User: Which surface of the target does this antibody Fv cover? The target is a glyoxalase/bleomycin resistance/dioxygenase family protein from Zooshikella.

Target sequence: MNQPDFSLHHVALTCRNLEKQQQFYEKLGFNLQRRYSDAHCSIIHMLLGSFCLEMFVFTESASPILEPKPLAQHLKQPGWQHIALKVSDLLAAREWFINEHGLIPSEIQQGRTGIQYFFIQDPEENYVEIIQA

Starting design: VH: DVQLQESGPSLVKPSQTLSLTCSVTGDPSKVPAASWIRKFPGNRLEYMGYVLPNGKSGYNPSLKSRISITRDTSKNQYYLDLNSVTTEDTATYYCANLALYYWGQGTLVTVSA VL: DIVLTQSPATLSVTPGNSVSLSCRASQSIIQELHWYQQKSHESPRLLIKFASRSLSGIPSRFSGSGSGTDFTLSINSVETEDFGMYFCQQNYKKLFTFGGGTKLEIK

The two are predicted to dock like this:
């Protein structure tokens, strides 16, 4: 029996403010591909190359706002952690975030696998890793 | 194009609060966050601190408790308050964007009795 | 805090000669070291980013090198308009800092 023809489609997150999330990811080069709304939720699909980010907002906000954990504590929690975006020039990318988003990314570090990286947070305080392979 | 312009008093008495305004004109989107820097008479530069779009600030520990950096997005302005000044705070004060690409022309503030 | 130590404090040079200015960081800042020029009555001007990357419009006689903790700004064939203060600056850590400066003056 042949293995099914799997391929990547999307990763999803739930948001409180879809417009802020859309604006943030548009600055990273994501393009809005699809949107949907009904009485219960709104959904957008944003594409960067073949990578699709699906974002939801629900009419009924179910969870209280939790304070973000420092990255080190966050990484120790089991579950999906973060997405990673690749750039060709990590130094320039880090400065670009400072200039264009007015934020201060984490320090550039070398990971245990030899990949250099830094982290940012989106408007919902999700961690996004920026790497140079 | 973007321009930054410092304004405020040129003379402040010791123990008073030094208050400066940075006005951003041209393309304010190039200054989503701002820094304050000062140059002492001996030509030494000191990074004073910053304010981010979310309102969070970071300050040089040597100025801790005496400094406040704030913003008013509706006016495209950033503010520096330095409390309890002494003659050692006499300097030229600059505002800049966070990454220090765009600088104001600077304003000399003399602290003297 | 990351301390940047510049040397020498003053460098006297005859126009046409070449010079090197040093900046040493108290800990590794990888290549997150930037060089500024400040002439009398002017705001600082960014020359070099990331230790070695010249900005557009900067004369080719300016070049930078180094990584980690030791950095150098070189000026090949100094011109009279190059006299003034030179500062290194780091933005590797949240609290950005400047070096103490090197004054470049005519001999």

Expert: It covers a helix, from about L91 to H101, and the loop that follows, through G102 and I104 to I108. VL mostly faces the charged early part of the helix and the far end of the loop, while VH sits where helix turns into loop. Numbering is sequential along each chain; binder residues carry VH or VL, and the rest are the target's. All structures and outcomes here are model predictions, untested by experiment.

User: The first round tries VH Y50E. What happens?

Expert: Computed binding goes down sharply. VH Y50, in CDR-H2, rests against I104, and with glutamate there the model finds no reliable way to place the binder. A charge probably makes a poor partner for that hydrophobic side chain. The starting design remains the baseline.

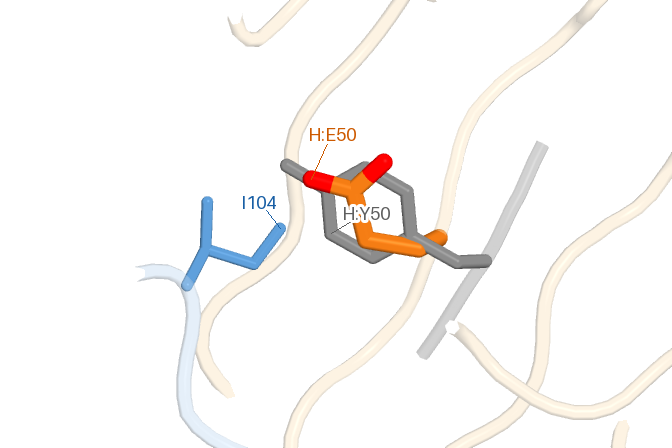
VH Y50E near target I104, with the old side chain gray, the new one orange and target residues blue. Here and below, any dashes link polar atoms that lie close in one sampled model; the text counts only contacts that most of the models share.

User: What about VL F96W?

Expert: It is predicted to be beneficial. In CDR-L3, VL F96 only grazes I104, whereas tryptophan packs against both I98 and I104. VH L52 also comes into contact with I104. The larger ring likely fills spare room beside these nonpolar residues, and it joins the baseline.

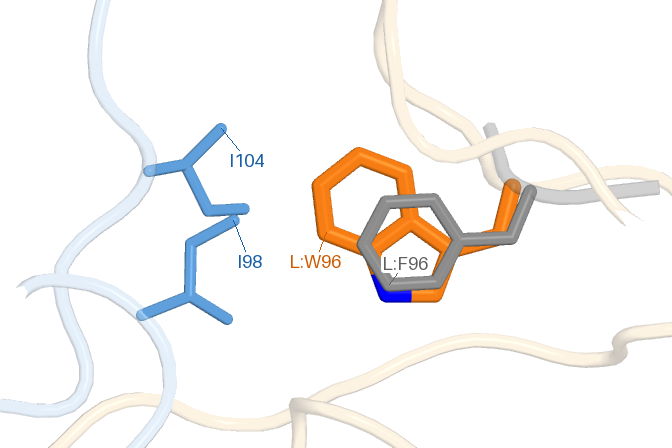
VL F96W with target I98 and I104.

User: How do VL I30F and VL N91P fare together?

Expert: The pair is predicted to be neutral, so the baseline stands. In CDR-L1, VL F30 keeps the isoleucine's contact with I108 and adds Q109. In CDR-L3, VL P91 retains the backbone hydrogen bond to R94 but gives up the asparagine's bond to E95. Gains and losses may cancel, or each may matter little.

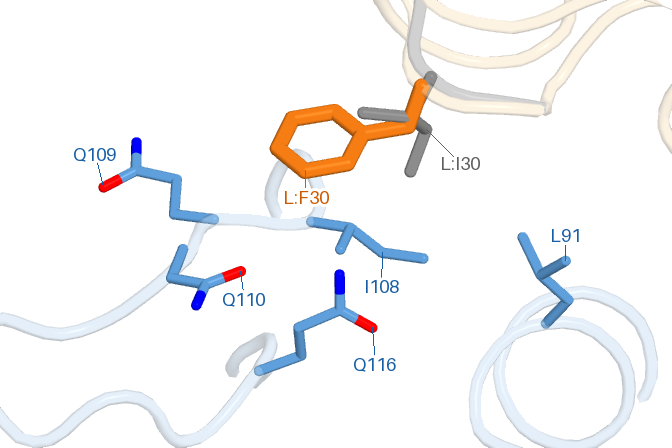
VL I30F with target L91, I108, Q109, Q110 and Q116.

User: And VL Y92L?

Expert: Computed binding goes down, and the substitution is dropped. Leucine preserves this CDR-L3 position's backbone bond to R94 and its packing on E107, but cannot make the tyrosine's hydrogen bond to the I108 backbone. VL W96 also loses touch with I104. Those losses seem to outweigh a salt bridge gained between VL K93 and E107.

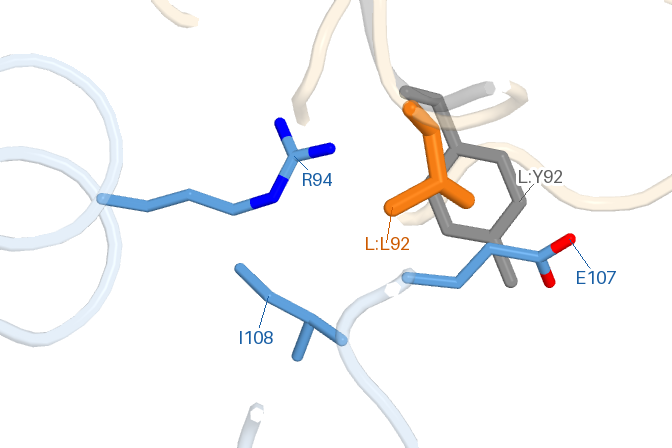
VL Y92L with target R94, E107 and I108.

User: What comes of VH P32T with VH A33M?

Expert: Together they are predicted to be deleterious, and neither is kept. VH P32, in CDR-H1, lies against H101 and G102, while threonine makes no lasting contact. VH M33 touches G102 just as alanine does. Nearby, VH L52, VH L98 and VH A99 each lose a contact. Losing the rigid proline or adding bulk could unsettle this snug region, but the round cannot say which.

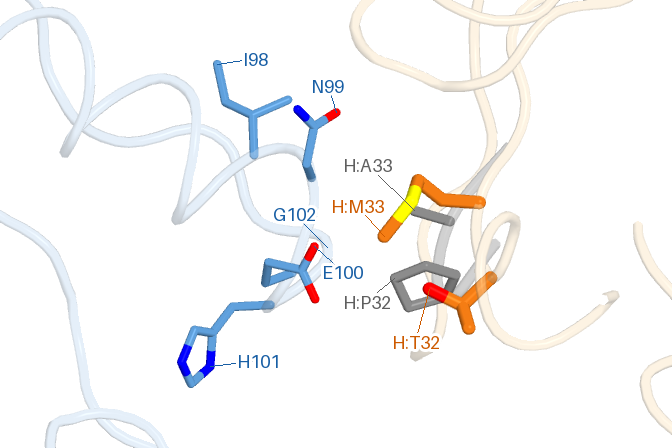
VH A33M and VH P32T with target I98, N99, E100, H101 and G102.

User: Suppose VH Y50L is combined with VH P53H.

Expert: Computed binding stays about level, and the baseline is unchanged. VH L50 hardly reaches I104, which the tyrosine packs against. In CDR-H2, VH P53 touches only G102, but histidine spreads across H101, G102 and L103, and its backbone hydrogen-bonds to that of G102. Unlike proline, it has a backbone NH to offer. That gain may offset thinner packing on I104.

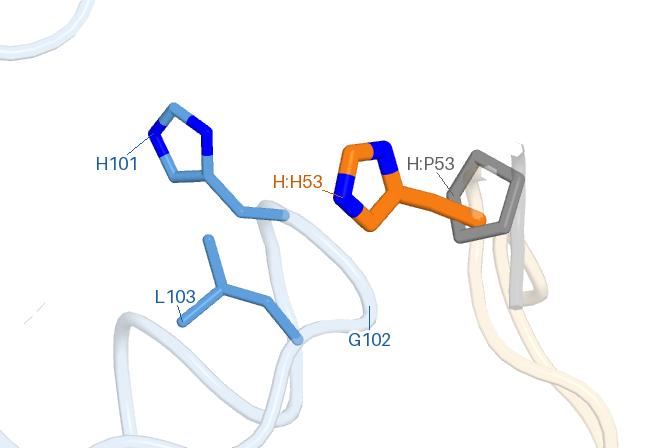
VH P53H with target H101, G102 and L103.

User: What does VH P53T do alongside VL E32L?

Expert: Computed binding goes up, and both enter the baseline. VH T53 still packs on G102, forms the backbone-to-backbone bond with it, and adds hydrogen bonds to the main chain of H101 and G102. VH L98 gains contact with L103. In CDR-L1, VL E32 has a salt bridge to R94 but also sits near the like-charged E95. Leucine removes both the attraction and the repulsion while staying against L91. Either substitution, or both, could account for the gain.

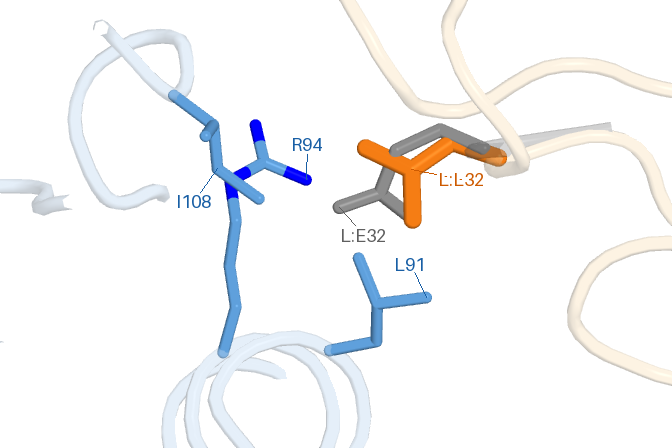
VL E32L with target L91, R94 and I108.

User: What follows from VH T53Y plus VL K94A?

Expert: This pair is predicted to be beneficial and becomes part of the baseline. VH Y53 trades the threonine's side-chain hydrogen bonds for packing across H101, G102 and L103, keeping the backbone bond to G102. In CDR-L3, VL A94 touches I104 as the lysine does, and VH A99 now reaches I98. Broader cover of the turn and one less charge beside I104 are both plausible causes, and the round does not separate them.

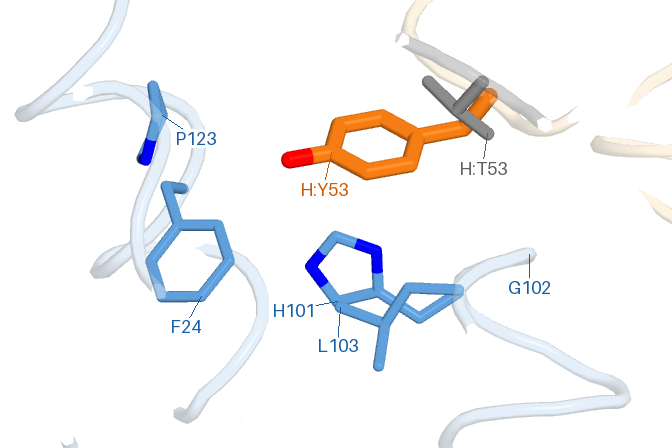
VH T53Y with target F24, H101, G102, L103 and P123.

User: How does VL R53H turn out?

Expert: The predicted effect is neutral, and the baseline keeps arginine. VL R53, in CDR-L2, forms a salt bridge with D89, while histidine holds no stable contact. Packing of VL K49 on E95 and of VL F50 on A92 goes too. The bridge apparently contributes little, perhaps because water competes for charges at the edge of the interface.

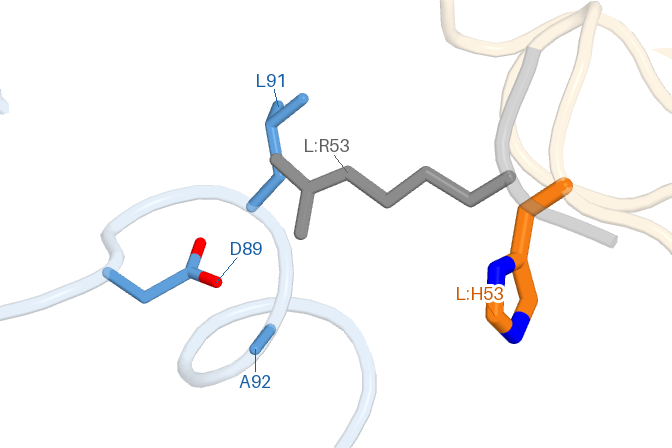
VL R53H with target D89, L91 and A92.

User: Take VH K56N together with VH L98W.

Expert: Computed binding goes down steeply, so both are discarded. In CDR-H2, VH N56 loses the lysine's salt bridge to E125 and finds no replacement. VH L98, in CDR-H3, nestles among I98, G102, L103 and I104. Tryptophan there misses L103, and both VH Y50 and VL W96 come away from I104. The big ring may wedge the hydrophobic center apart, though the lost bridge could share the blame.

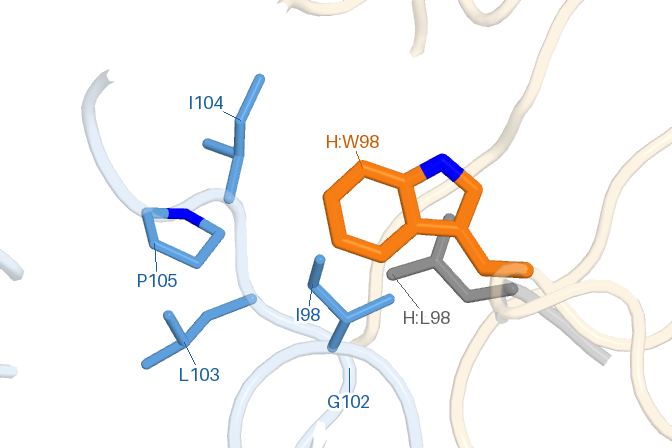
VH L98W with target I98, G102, L103, I104 and P105.

User: What is the effect of VH A33E?

Expert: It is predicted to be strongly deleterious and is not carried forward. Glutamate still touches G102, as alanine does, but VH P32 loses H101 and G102, and VH Y53 loses H101. Glycine has no side chain, so the binder can lie very close here, and a longer, charged residue probably pushes its neighbors off. A need for small size would also fit the earlier pair containing methionine.

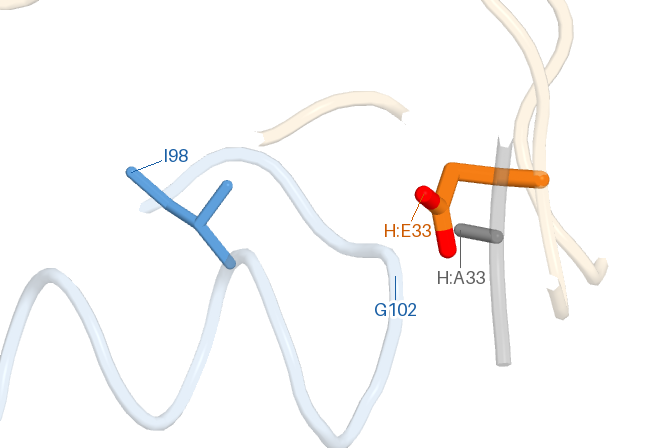
VH A33E with target I98 and G102.

User: And VH Y53D with VL L32E?

Expert: Computed binding goes down, leaving the baseline as it is. VH D53 keeps its backbone bond and packing with G102 but lacks the tyrosine's reach to H101 and L103. VL E32, still against L91, regains the salt bridge to R94 along with its closeness to E95. CDR-H3 also loses contacts with I98, N99 and I104. Reduced packing and renewed repulsion may both contribute.

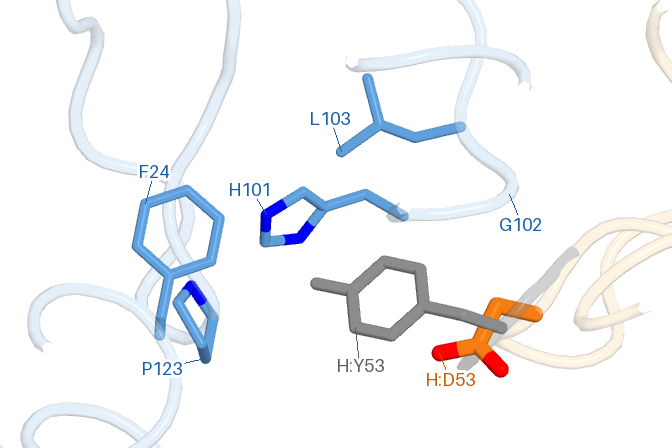
VH Y53D with target F24, H101, G102, L103 and P123.

User: What happens with VH Y50T and VH L98H?

Expert: The prediction is strongly deleterious, and neither is adopted. VH T50 has no consistent contact in place of the tyrosine's with I104. VH H98 stays against I98 and G102 and hydrogen-bonds to the L103 backbone, but lets go of I104, as do VL A94 and VL W96. The pair strips away much of the nonpolar cover around I104, which a new hydrogen bond seems unable to repay.

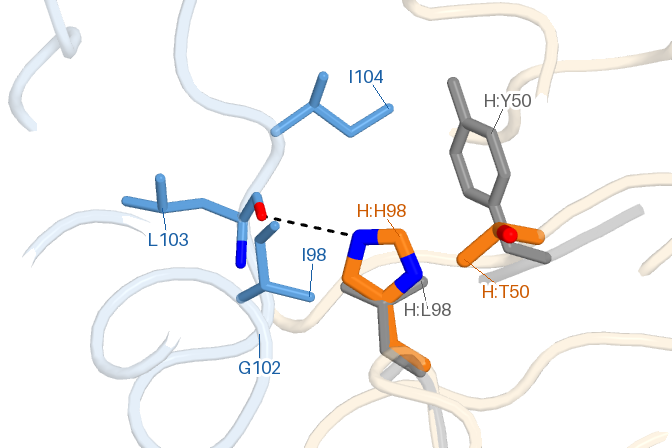
VH L98H and VH Y50T with target I98, G102, L103 and I104.

User: How about VH L52F with VH Y101W?

Expert: Computed binding goes down, so the baseline holds. In CDR-H2, VH F52 adds L103 to the leucine's contact with I104. In CDR-H3, VH W101 keeps the tyrosine's hydrogen bond to E95 and its contact with N99, but no longer packs on E95. These modest shifts do not clearly explain the drop.

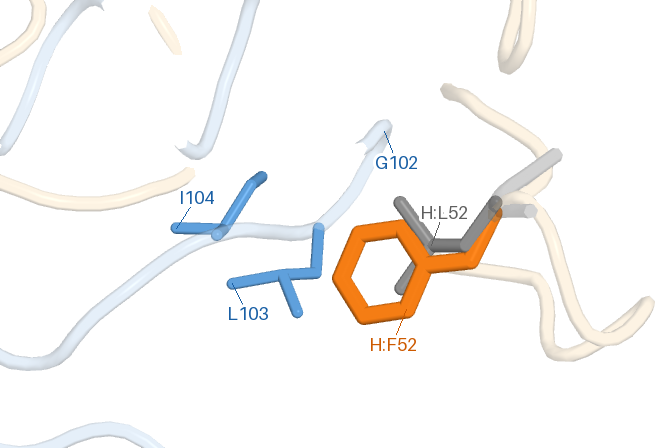
VH L52F with target G102, L103 and I104.

User: Which design comes out best overall?

Expert: The one carrying VH P53Y, VL E32L, VL K94A and VL F96W. Its predicted binding is far better than the starting design's, and the model is confident about its interface.

Final design: VH: DVQLQESGPSLVKPSQTLSLTCSVTGDPSKVPAASWIRKFPGNRLEYMGYVLYNGKSGYNPSLKSRISITRDTSKNQYYLDLNSVTTEDTATYYCANLALYYWGQGTLVTVSA VL: DIVLTQSPATLSVTPGNSVSLSCRASQSIIQLLHWYQQKSHESPRLLIKFASRSLSGIPSRFSGSGSGTDFTLSINSVETEDFGMYFCQQNYKALWTFGGGTKLEIK

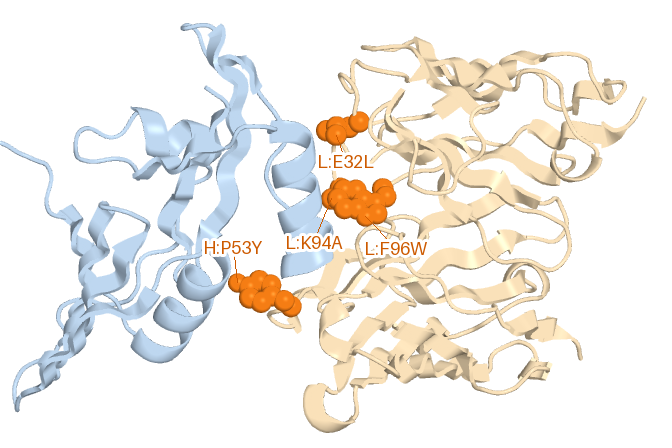
The whole final complex, with the target pale blue, the binder pale orange and the side chains that differ from the start as orange spheres.

User: So what does this target want from a binder?

Expert: The predictions favor close nonpolar packing around I98 and I104, supplied by VH Y50, VH L52, VH L98 and VL W96, with the small VL A94 alongside. At the G102 turn they favor compact VH P32 and VH A33, plus a residue at VH 53 that bonds to the target backbone, with tyrosine in the best combination. VL Y92 is preferred to leucine near E107 and I108. Along the helix, the best design sets uncharged VL L32 against L91 and meets E95 with VH Y101, VL K49 and VL N91, while the salt bridge to D89 looks dispensable.

The predictions argue most clearly against glutamate at VH 33 or VH 50. Less certainly, since these changes come in pairs, they disfavor bulky or polar replacements for VH L98, larger rings at VH 52 and VH 101, and acidic residues at VH 53 and VL 32.